# Fitting an antibody to a charged surface on an HNH domain protein

A surface rich in glutamate and arginine poses a chemical problem. Its charges are comfortable in water, and a binder that covers them must repay the lost solvation with hydrogen bonds, salt bridges or close packing. The target here, an HNH domain-containing protein from Gammaproteobacteria, presented such a surface to an antibody Fv. All structures and binding effects described here were inferred by computation rather than measured.

Target sequence: MTDDLRPPPEPEACELCGRSGPSLTKHHLIPKTRHNKPSIRKRFSRAERLTRILWVCRPCHDHIHRCFSEATLAARLNHREALLAEPEIQEFIQWIRQRPTGFKPKSPIRKRR

Starting Fv: VH: QVQLQESGPGLVKPSETLSLTCTVSGFPVGGSVWHWVRQAPGKGLEWLGVIFPGGTTYYNTPFTSRLTISVDTSKNQFSLKLSSVTAADTAVYYCARATTTSILHWGQGTLVTVSS VL: EIVLTQSPDFQSVTPKEKVTITCRASQSILFFLHWYQQKPDQSPKLLIKHAKTLESGIPSRFSGSGSGTDFTLTINSLEAEDAATYYCQQYDTIPTTFGQGTKLEIK

Predicted starting complex, target first:
Amino acid sequence: MTDDLRPPPEPEACELCGRSGPSLTKHHLIPKTRHNKPSIRKRFSRAERLTRILWVCRPCHDHIHRCFSEATLAARLNHREALLAEPEIQEFIQWIRQRPTGFKPKSPIRKRR
Amino acid sequence: QVQLQESGPGLVKPSETLSLTCTVSGFPVGGSVWHWVRQAPGKGLEWLGVIFPGGTTYYNTPFTSRLTISVDTSKNQFSLKLSSVTAADTAVYYCARATTTSILHWGQGTLVTVSS
Amino acid sequence: EIVLTQSPDFQSVTPKEKVTITCRASQSILFFLHWYQQKPDQSPKLLIKHAKTLESGIPSRFSGSGSGTDFTLTINSLEAEDAATYYCQQYDTIPTTFGQGTKLEIK
Repeated sequence: MTDDLRPPPEPEACELCGRSGPSLTKHHLIPKTRHNKPSIRKRFSRAERLTRILWVCRPCHDHIHRCFSEATLAARLNHREALLAEPEIQEFIQWIRQRPTGFKPKSPIRKRR
Repeated sequence: QVQLQESGPGLVKPSETLSLTCTVSGFPVGGSVWHWVRQAPGKGLEWLGVIFPGGTTYYNTPFTSRLTISVDTSKNQFSLKLSSVTAADTAVYYCARATTTSILHWGQGTLVTVSS
Repeated sequence: EIVLTQSPDFQSVTPKEKVTITCRASQSILFFLHWYQQKPDQSPKLLIKHAKTLESGIPSRFSGSGSGTDFTLTINSLEAEDAATYYCQQYDTIPTTFGQGTKLEIK
């Protein structure tokens, strides 16, 4: 088998908030800007860095990057479970689940770290 | 292509530490997600824990005080240590590799019996 | 912790028949559910990921459906080789958990 590290296929719903209906975008669990850092290259193969994708709606994708720097994402939040454990993520997804599909949040949430 | 093989003692005395090693071939151990799962004789699958790239670990709640999962990149292995074992820890132990969201590759399993 | 309850625990089945196995989650896990097959004395094998997506190399007689809390594995024309124990697994939250299993035997 040539590559069991292929990116996951696009699912029916956002892999963070679970809403179906919104179009989805790729969140790189290891942000591309971090792929060449020595600590990242030591821990992750090139194939892993390119294929660790989470399919999320735009509001969830934007919220992840509002809350955490790309350095933090690559170092500590490089898997779905770690993102879901963060209170800022949980608060947002519980809130966005109650909004209409096309809703776009007006105000950015203040970034932590 | 990716192969996982558990190894370690088949018999462990009560109160001692169960120690298993998973030898990985066909893929570098440091770049993937590794699980341990066990199955008591005649029973279902029980998830023990996971280690992610970068060393972050999560352990199933009953095992948080007793379980350690670690990686040895020089030997291309990852391991499990379970302290203070009892007869209830008798099981087939599987090591496994996950993709981003699913467990895909499993070892053959090794039976560990806890008995005096 | 999310508990997965499978039904039935055991089923004696006839070749060529349609077999349905259910998995119910104690809370919504959206579509984060996988199905595994375990034949006697073998390791589990991934059959279906994300509730509905057939893993490469798995025969098309297997299919999955459902989302939220109620999920179904279907074998549309049972083969003798499908005698095994089937497990659902949720991968929405840690700790990840398995159902108790459903054993299928050939009559």

The prefixes H: and L: mark the antibody's heavy and light chains, and residues without a prefix belong to the target. Numbering is sequential along each chain rather than following an antibody scheme.

In the starting model, L:Leu30, L:Phe31 and L:Phe32 of the CDR-L1 loop lay against Gly18, Ala13, Glu15 and Arg80. H:Phe52 rested on Glu81 and H:Thr100 on Leu29, while salt bridges joined H:Arg97 to Asp4 and L:Lys52 to Glu12. A script chose the mutations, applying each trial to the best design so far, called the current lead.

## Trial 1: H:L104I

H:Leu104, in CDR-H3, had no consistent contact with the target. The mutation to isoleucine gave a worse predicted binder, and the starting design remained the current lead.

The variant could not be placed reliably on the target, so contacts did not explain the loss. Isoleucine branches closer to the backbone than leucine and may have disturbed the base of the loop.

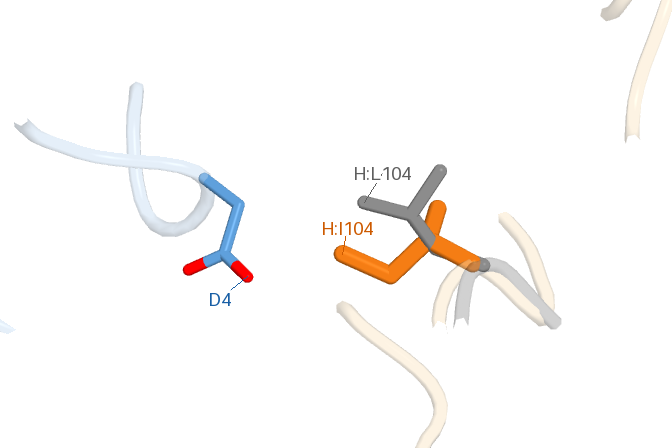
H:L104I laid onto the earlier design's pose near Asp4, with the old side chain in gray, the new one in orange and the target in blue. Each close-up shows one of several predicted models, with close polar atoms joined by dashes; a bond that most other predictions lack is treated as absent in the text.

## Trial 2: H:Y58F and L:I94P

H:Tyr58 in CDR-H2 had no lasting target partner, and L:Ile94 in CDR-L3 only grazed Glu81. With phenylalanine and proline in their places, predicted engagement of the target stayed about the same, and neither mutation was kept.

Neither new residue held a contact, although L:Phe31 now reached Gly18 and L:His50 hydrogen-bonded to Glu15. Those additions brought no clear net benefit, and the paired trial could not separate the effects of the two mutations.

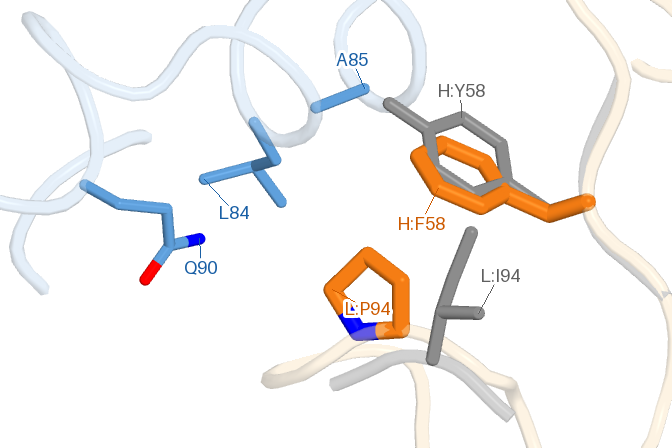
H:Y58F and L:I94P with Leu84, Ala85 and Gln90, the old binder laid onto the new pose.

## Trial 3: L:D92L

L:Asp92 in CDR-L3, which brushed Arg80 and Leu84, became leucine. The variant was predicted to be on par with the current lead, so aspartate stayed.

The pose shifted, but leucine touched the same residues just as lightly. A carboxylate near an arginine can look valuable, yet this glancing contact apparently contributed little in the starting design.

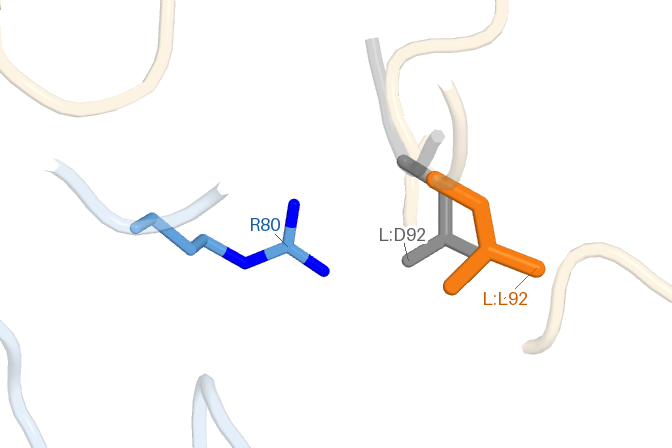
L:D92L beside the target's Arg80.

## Trial 4: L:Y91M

L:Tyr91 in CDR-L3 made only marginal contact with Arg80 and Glu81. With methionine there, predicted affinity was higher, and the variant became the current lead.

L:Met91 packed against Glu81 and formed a backbone hydrogen bond with Arg80. The heavy chain gained contacts too: H:Pro28 met Arg43, H:Gly31 made a backbone hydrogen bond to Arg52, and the backbones of H:Thr100 and Arg80 bonded to each other. Replacing a rigid ring with a slim, flexible side chain may have let both chains settle closer.

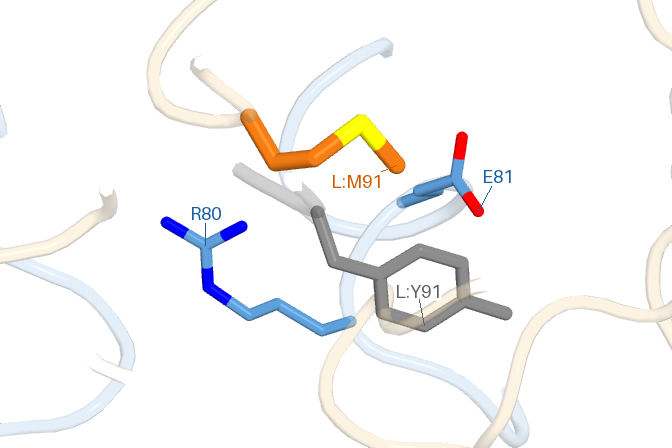
L:Y91M with the target's Arg80 and Glu81.

## Trial 5: H:G31S

H:Gly31 in CDR-H1, with its backbone hydrogen bond to Arg52, became serine. Versus the current lead, this variant was predicted to bind far worse and was dropped.

No dependable binding pose emerged. Glycine fits tight spaces and adopts backbone angles that other residues resist, so even a small side chain could have crowded the site or reshaped the loop.

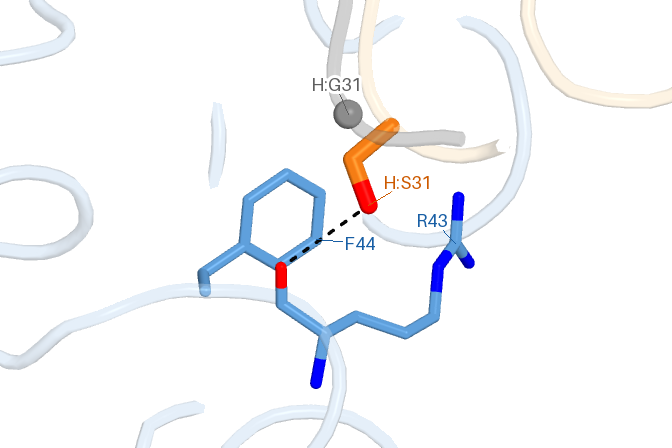
H:G31S near the target's Arg43 and Phe44.

## Trial 6: H:F52Y

H:Phe52 in CDR-H2 lay across Glu81, Ala82 and Ala85. Tyrosine, which adds only a hydroxyl, made a far worse binder in the prediction, and the current lead stood.

The modelled complex was too uncertain to show new contacts. Plausibly there was little room for a longer side chain, particularly one whose polar tip would need a partner once buried.

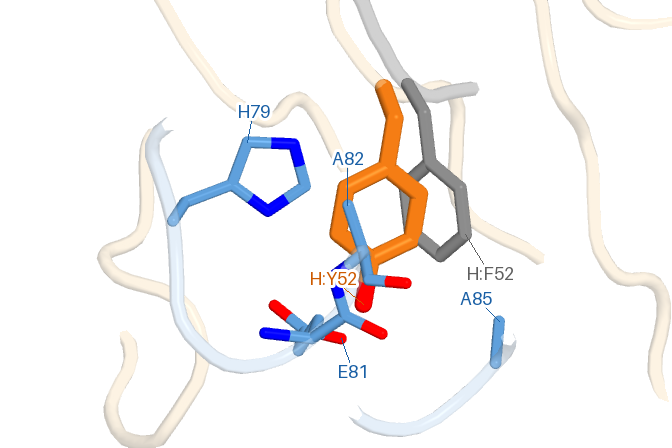
H:F52Y laid onto the earlier design's pose, with His79, Glu81, Ala82 and Ala85.

## Trial 7: H:S102G

H:Ser102 in CDR-H3 hydrogen-bonded to Arg80 and leaned on Glu81. On mutation to glycine, computed engagement of the target waned sharply, so serine was retained.

The variant found no well-defined position on the target. Glycine both removes the hydroxyl and loosens the backbone, so the cost may have come from a floppier loop as much as from any lost contact.

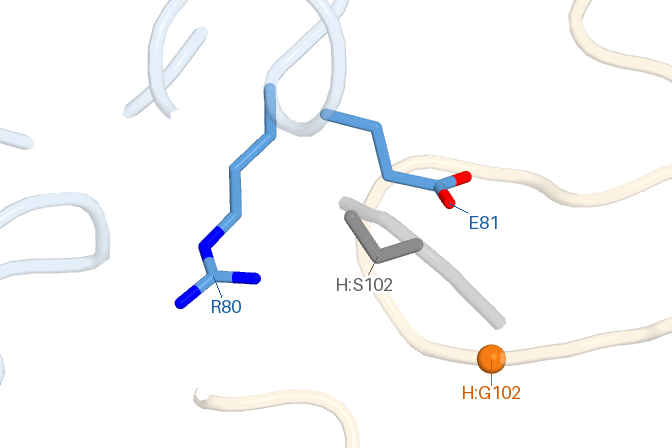
H:S102G laid onto the earlier design's pose, beside Arg80 and Glu81.

## Trial 8: H:H35N

H:His35 in CDR-H1, a hydrogen-bond partner of Glu81, became asparagine. The variant was expected to bind far more loosely than the current lead and was set aside.

Its placement was unresolved. Asparagine can also donate a hydrogen bond, but it is shorter and may have failed to reach Glu81. Covering a carboxylate while leaving it short of partners is generally expensive.

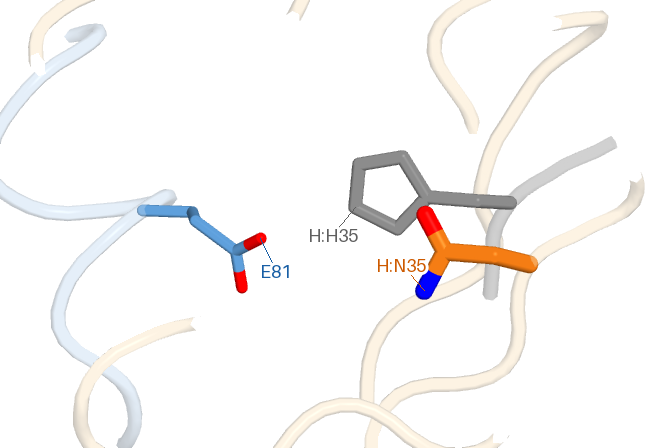
H:H35N with the target's Glu81.

## Trial 9: L:F32H

L:Phe32 in CDR-L1 nestled among Glu15, Cys17, Gly18 and Arg80. With histidine in its place, modelled affinity was much lower, and the mutation was discarded.

There was no trustworthy pose to inspect. Histidine keeps a flat ring but is smaller and more polar, which suggested that this patch favored a broad nonpolar face despite its charged residues.

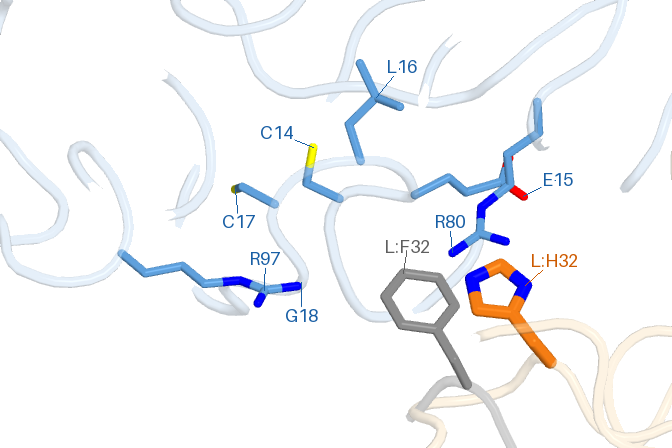
L:F32H among the target's Cys14, Glu15, Leu16, Cys17, Gly18, Arg80 and Arg97.

## Trial 10: H:T100S

H:Thr100 in CDR-H3 packed against Leu29 and Arg52 and shared a backbone-to-backbone hydrogen bond with Arg80. Versus the current lead, the serine variant was predicted to bind far worse, so threonine stayed.

The calculation settled on no convincing complex. Serine retains the hydroxyl but lacks threonine's methyl group, which probably supplied packing, restrained the loop, or both.

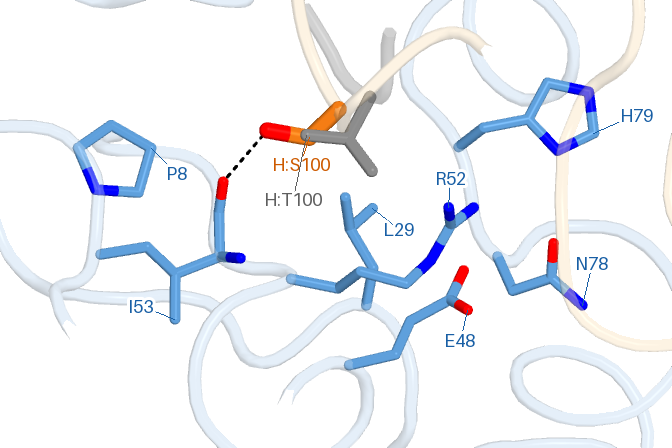
H:T100S with nearby target residues, including Leu29, Arg52, Ile53 and His79.

## Trial 11: H:P28S

H:Pro28 in CDR-H1 sat against Arg43. Changing it to serine produced a much worse predicted binder, and the current lead was unchanged.

The variant's binding geometry remained uncertain. Proline offers a nonpolar ring and restricts the backbone, and serine may have failed to replace either function.

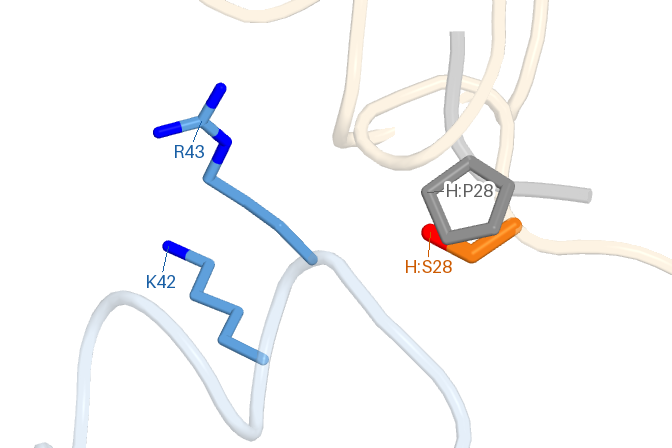
H:P28S beside the target's Lys42 and Arg43.

## Trial 12: H:F52L

H:Phe52, still resting on Glu81, Ala82 and Ala85, became leucine. Predicted engagement of the target intensified greatly, and this variant, which also carried L:Y91M, became the current lead.

H:Leu52 touched only Glu81. Elsewhere, H:Thr101 and L:His50 gained packing against Glu15 and L:Phe31 against Pro11, while H:Ser102 lost its hydrogen bond to Arg80, which thus appeared dispensable. Leucine, phenylalanine and tyrosine ranked in reverse order of size, suggesting a cramped position where less bulk let the rest of the interface seat better.

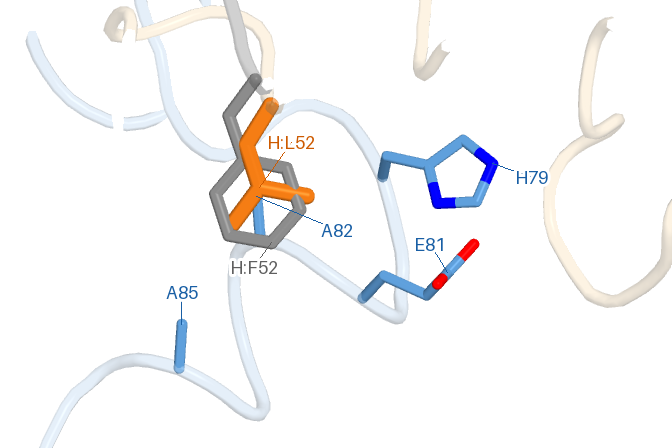
H:F52L with the target's His79, Glu81, Ala82 and Ala85.

## Trial 13: H:V33P

H:Val33 in CDR-H1, which rested on His79, became proline. The variant was predicted to be a looser binder than the current lead and was not kept.

Proline still touched His79, and H:Leu52 picked up Ala82. However, H:Phe27 parted from Phe44, H:Pro53 left Arg76, and the backbone bond between H:Thr100 and Arg80 disappeared. Proline's constrained backbone may have preserved the local contact while displacing the surrounding loops.

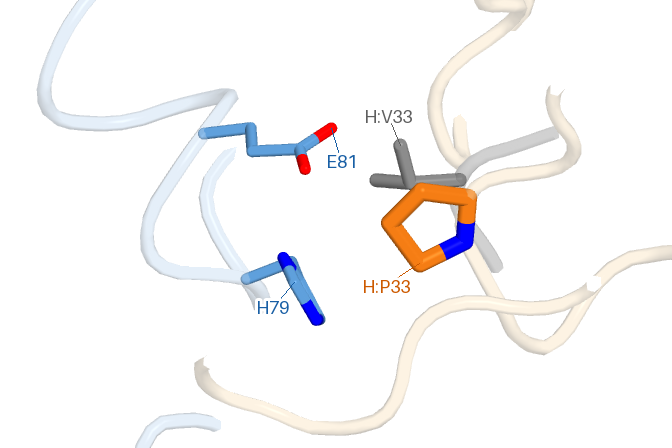
H:V33P beside the target's His79 and Glu81.

## Trial 14: H:V33L

The same H:Val33, packed against His79, was changed to leucine. Computed affinity was far lower than that of the current lead, so valine remained.

No reliable pose was obtained. Leucine reaches farther and lacks valine's branch next to the backbone. Together with the proline result, this suggested a need for both compact size and valine's backbone preferences.

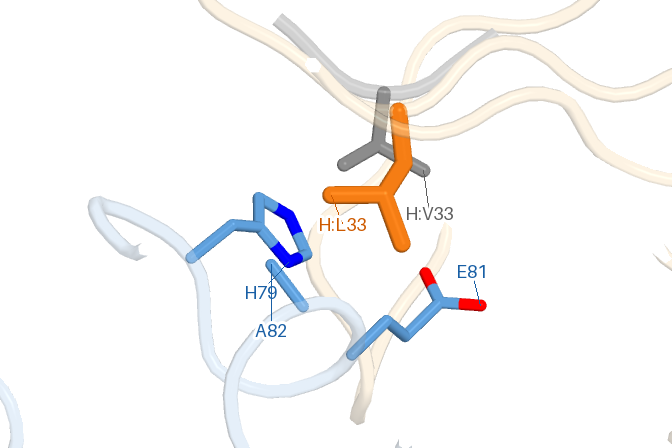
H:V33L laid onto the earlier design's pose, with His79, Glu81 and Ala82.

## Trial 15: L:L30Y

L:Leu30 in CDR-L1 contacted Gly18 and the target's Arg97. The tyrosine variant was predicted to bind better than the current lead and replaced it.

L:Tyr30 kept the same partners, while H:Thr101 lost its contact with Glu15, so the contacts alone did not explain the gain. A flat aromatic ring may simply have fitted better against glycine's exposed backbone and the arginine side chain.

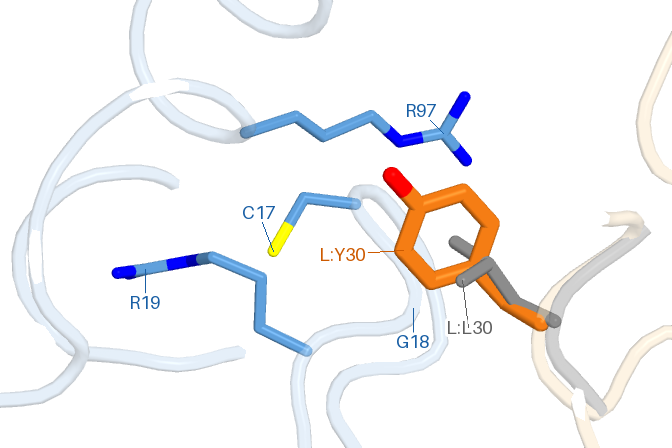
L:L30Y with the target's Cys17, Gly18, Arg19 and Arg97.

## Trial 16: H:Y58I and L:P95L

H:Tyr58 in CDR-H2 by now rested on Ala85, whereas L:Pro95 in CDR-L3 had no persistent target contact. Changing them to isoleucine and leucine, respectively, gave a better predicted binder, and both mutations entered the current lead.

H:Ile58 only skimmed Ala85, and L:Leu95 found no regular partner, leaving the improvement unexplained by contacts. Altered loop shape or packing between the antibody chains was possible, but neither mutation could be credited individually.

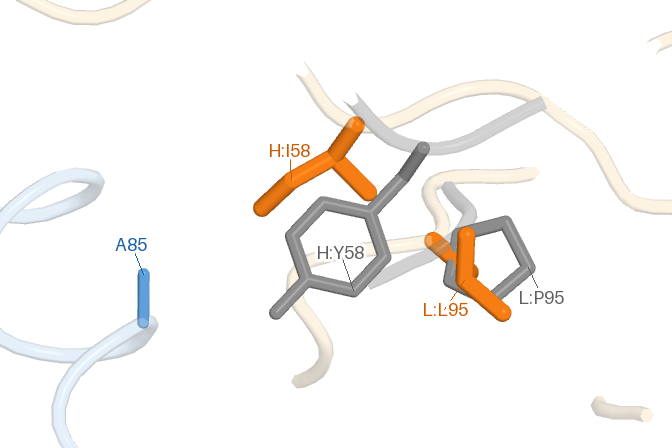
H:Y58I and L:P95L with the target's Ala85.

## The resulting design

The best design overall combined H:F52L, H:Y58I, L:L30Y, L:Y91M and L:P95L, and was predicted to bind far better than the start.

Final Fv: VH: QVQLQESGPGLVKPSETLSLTCTVSGFPVGGSVWHWVRQAPGKGLEWLGVILPGGTTIYNTPFTSRLTISVDTSKNQFSLKLSSVTAADTAVYYCARATTTSILHWGQGTLVTVSS VL: EIVLTQSPDFQSVTPKEKVTITCRASQSIYFFLHWYQQKPDQSPKLLIKHAKTLESGIPSRFSGSGSGTDFTLTINSLEAEDAATYYCQQMDTILTTFGQGTKLEIK

Its interface was modelled with confidence. CDR-L1 covered much of the stretch from Pro11 to Gly18, while both chains converged on His79, Arg80 and Glu81. L:Asp92, replaceable in the starting design, now formed a salt bridge with the target's Arg97. H:Arg97, originally paired with Asp4, lay near the like-charged Arg52, a possible liability that no trial tested.

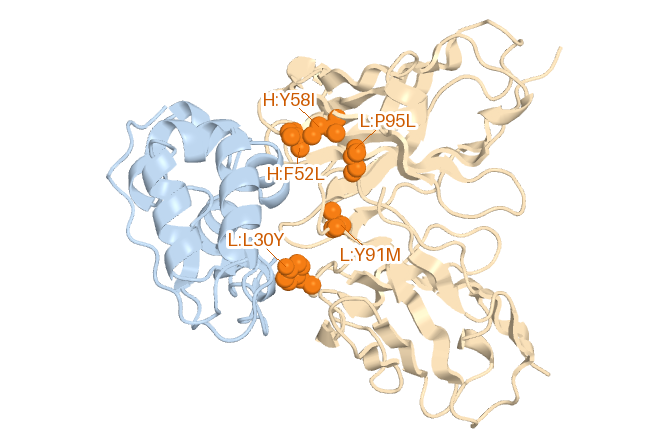
The whole final complex, with the target in pale blue, the binder in pale orange and side chains that differ from the start as orange spheres.

## What this target wants from a binder

The predictions favored a closely fitted surround for Glu81: histidine at H:35 as a hydrogen-bond partner, with leucine at H:52 and methionine at L:91 in place of aromatic rings. Compact valine at H:33 suited His79. Backbone hydrogen bonds from H:Ala98 and H:Thr99 to His79, and from L:Met91 to Arg80, completed this center.

Around Glu15 and Gly18, the predictions favored broad aromatic side chains, with tyrosine at L:30 and phenylalanine at L:32 flanking the extensive contacts of L:Phe31. Salt bridges from L:Lys52 to Glu12 and from L:Asp92 to Arg97 accompanied this packing. H:Ile58 and L:Leu95 were supported only as a pair.

The models also favored keeping residues likely to shape the heavy-chain loops: H:Pro28, H:Gly31, H:Thr100, H:Ser102 and H:Leu104. The changes to avoid were extra bulk at H:33 or H:52, proline at H:33, a shorter donor at H:35 and a polar ring at L:32. On this surface, even a single methyl or hydroxyl group could make a large difference to predicted binding.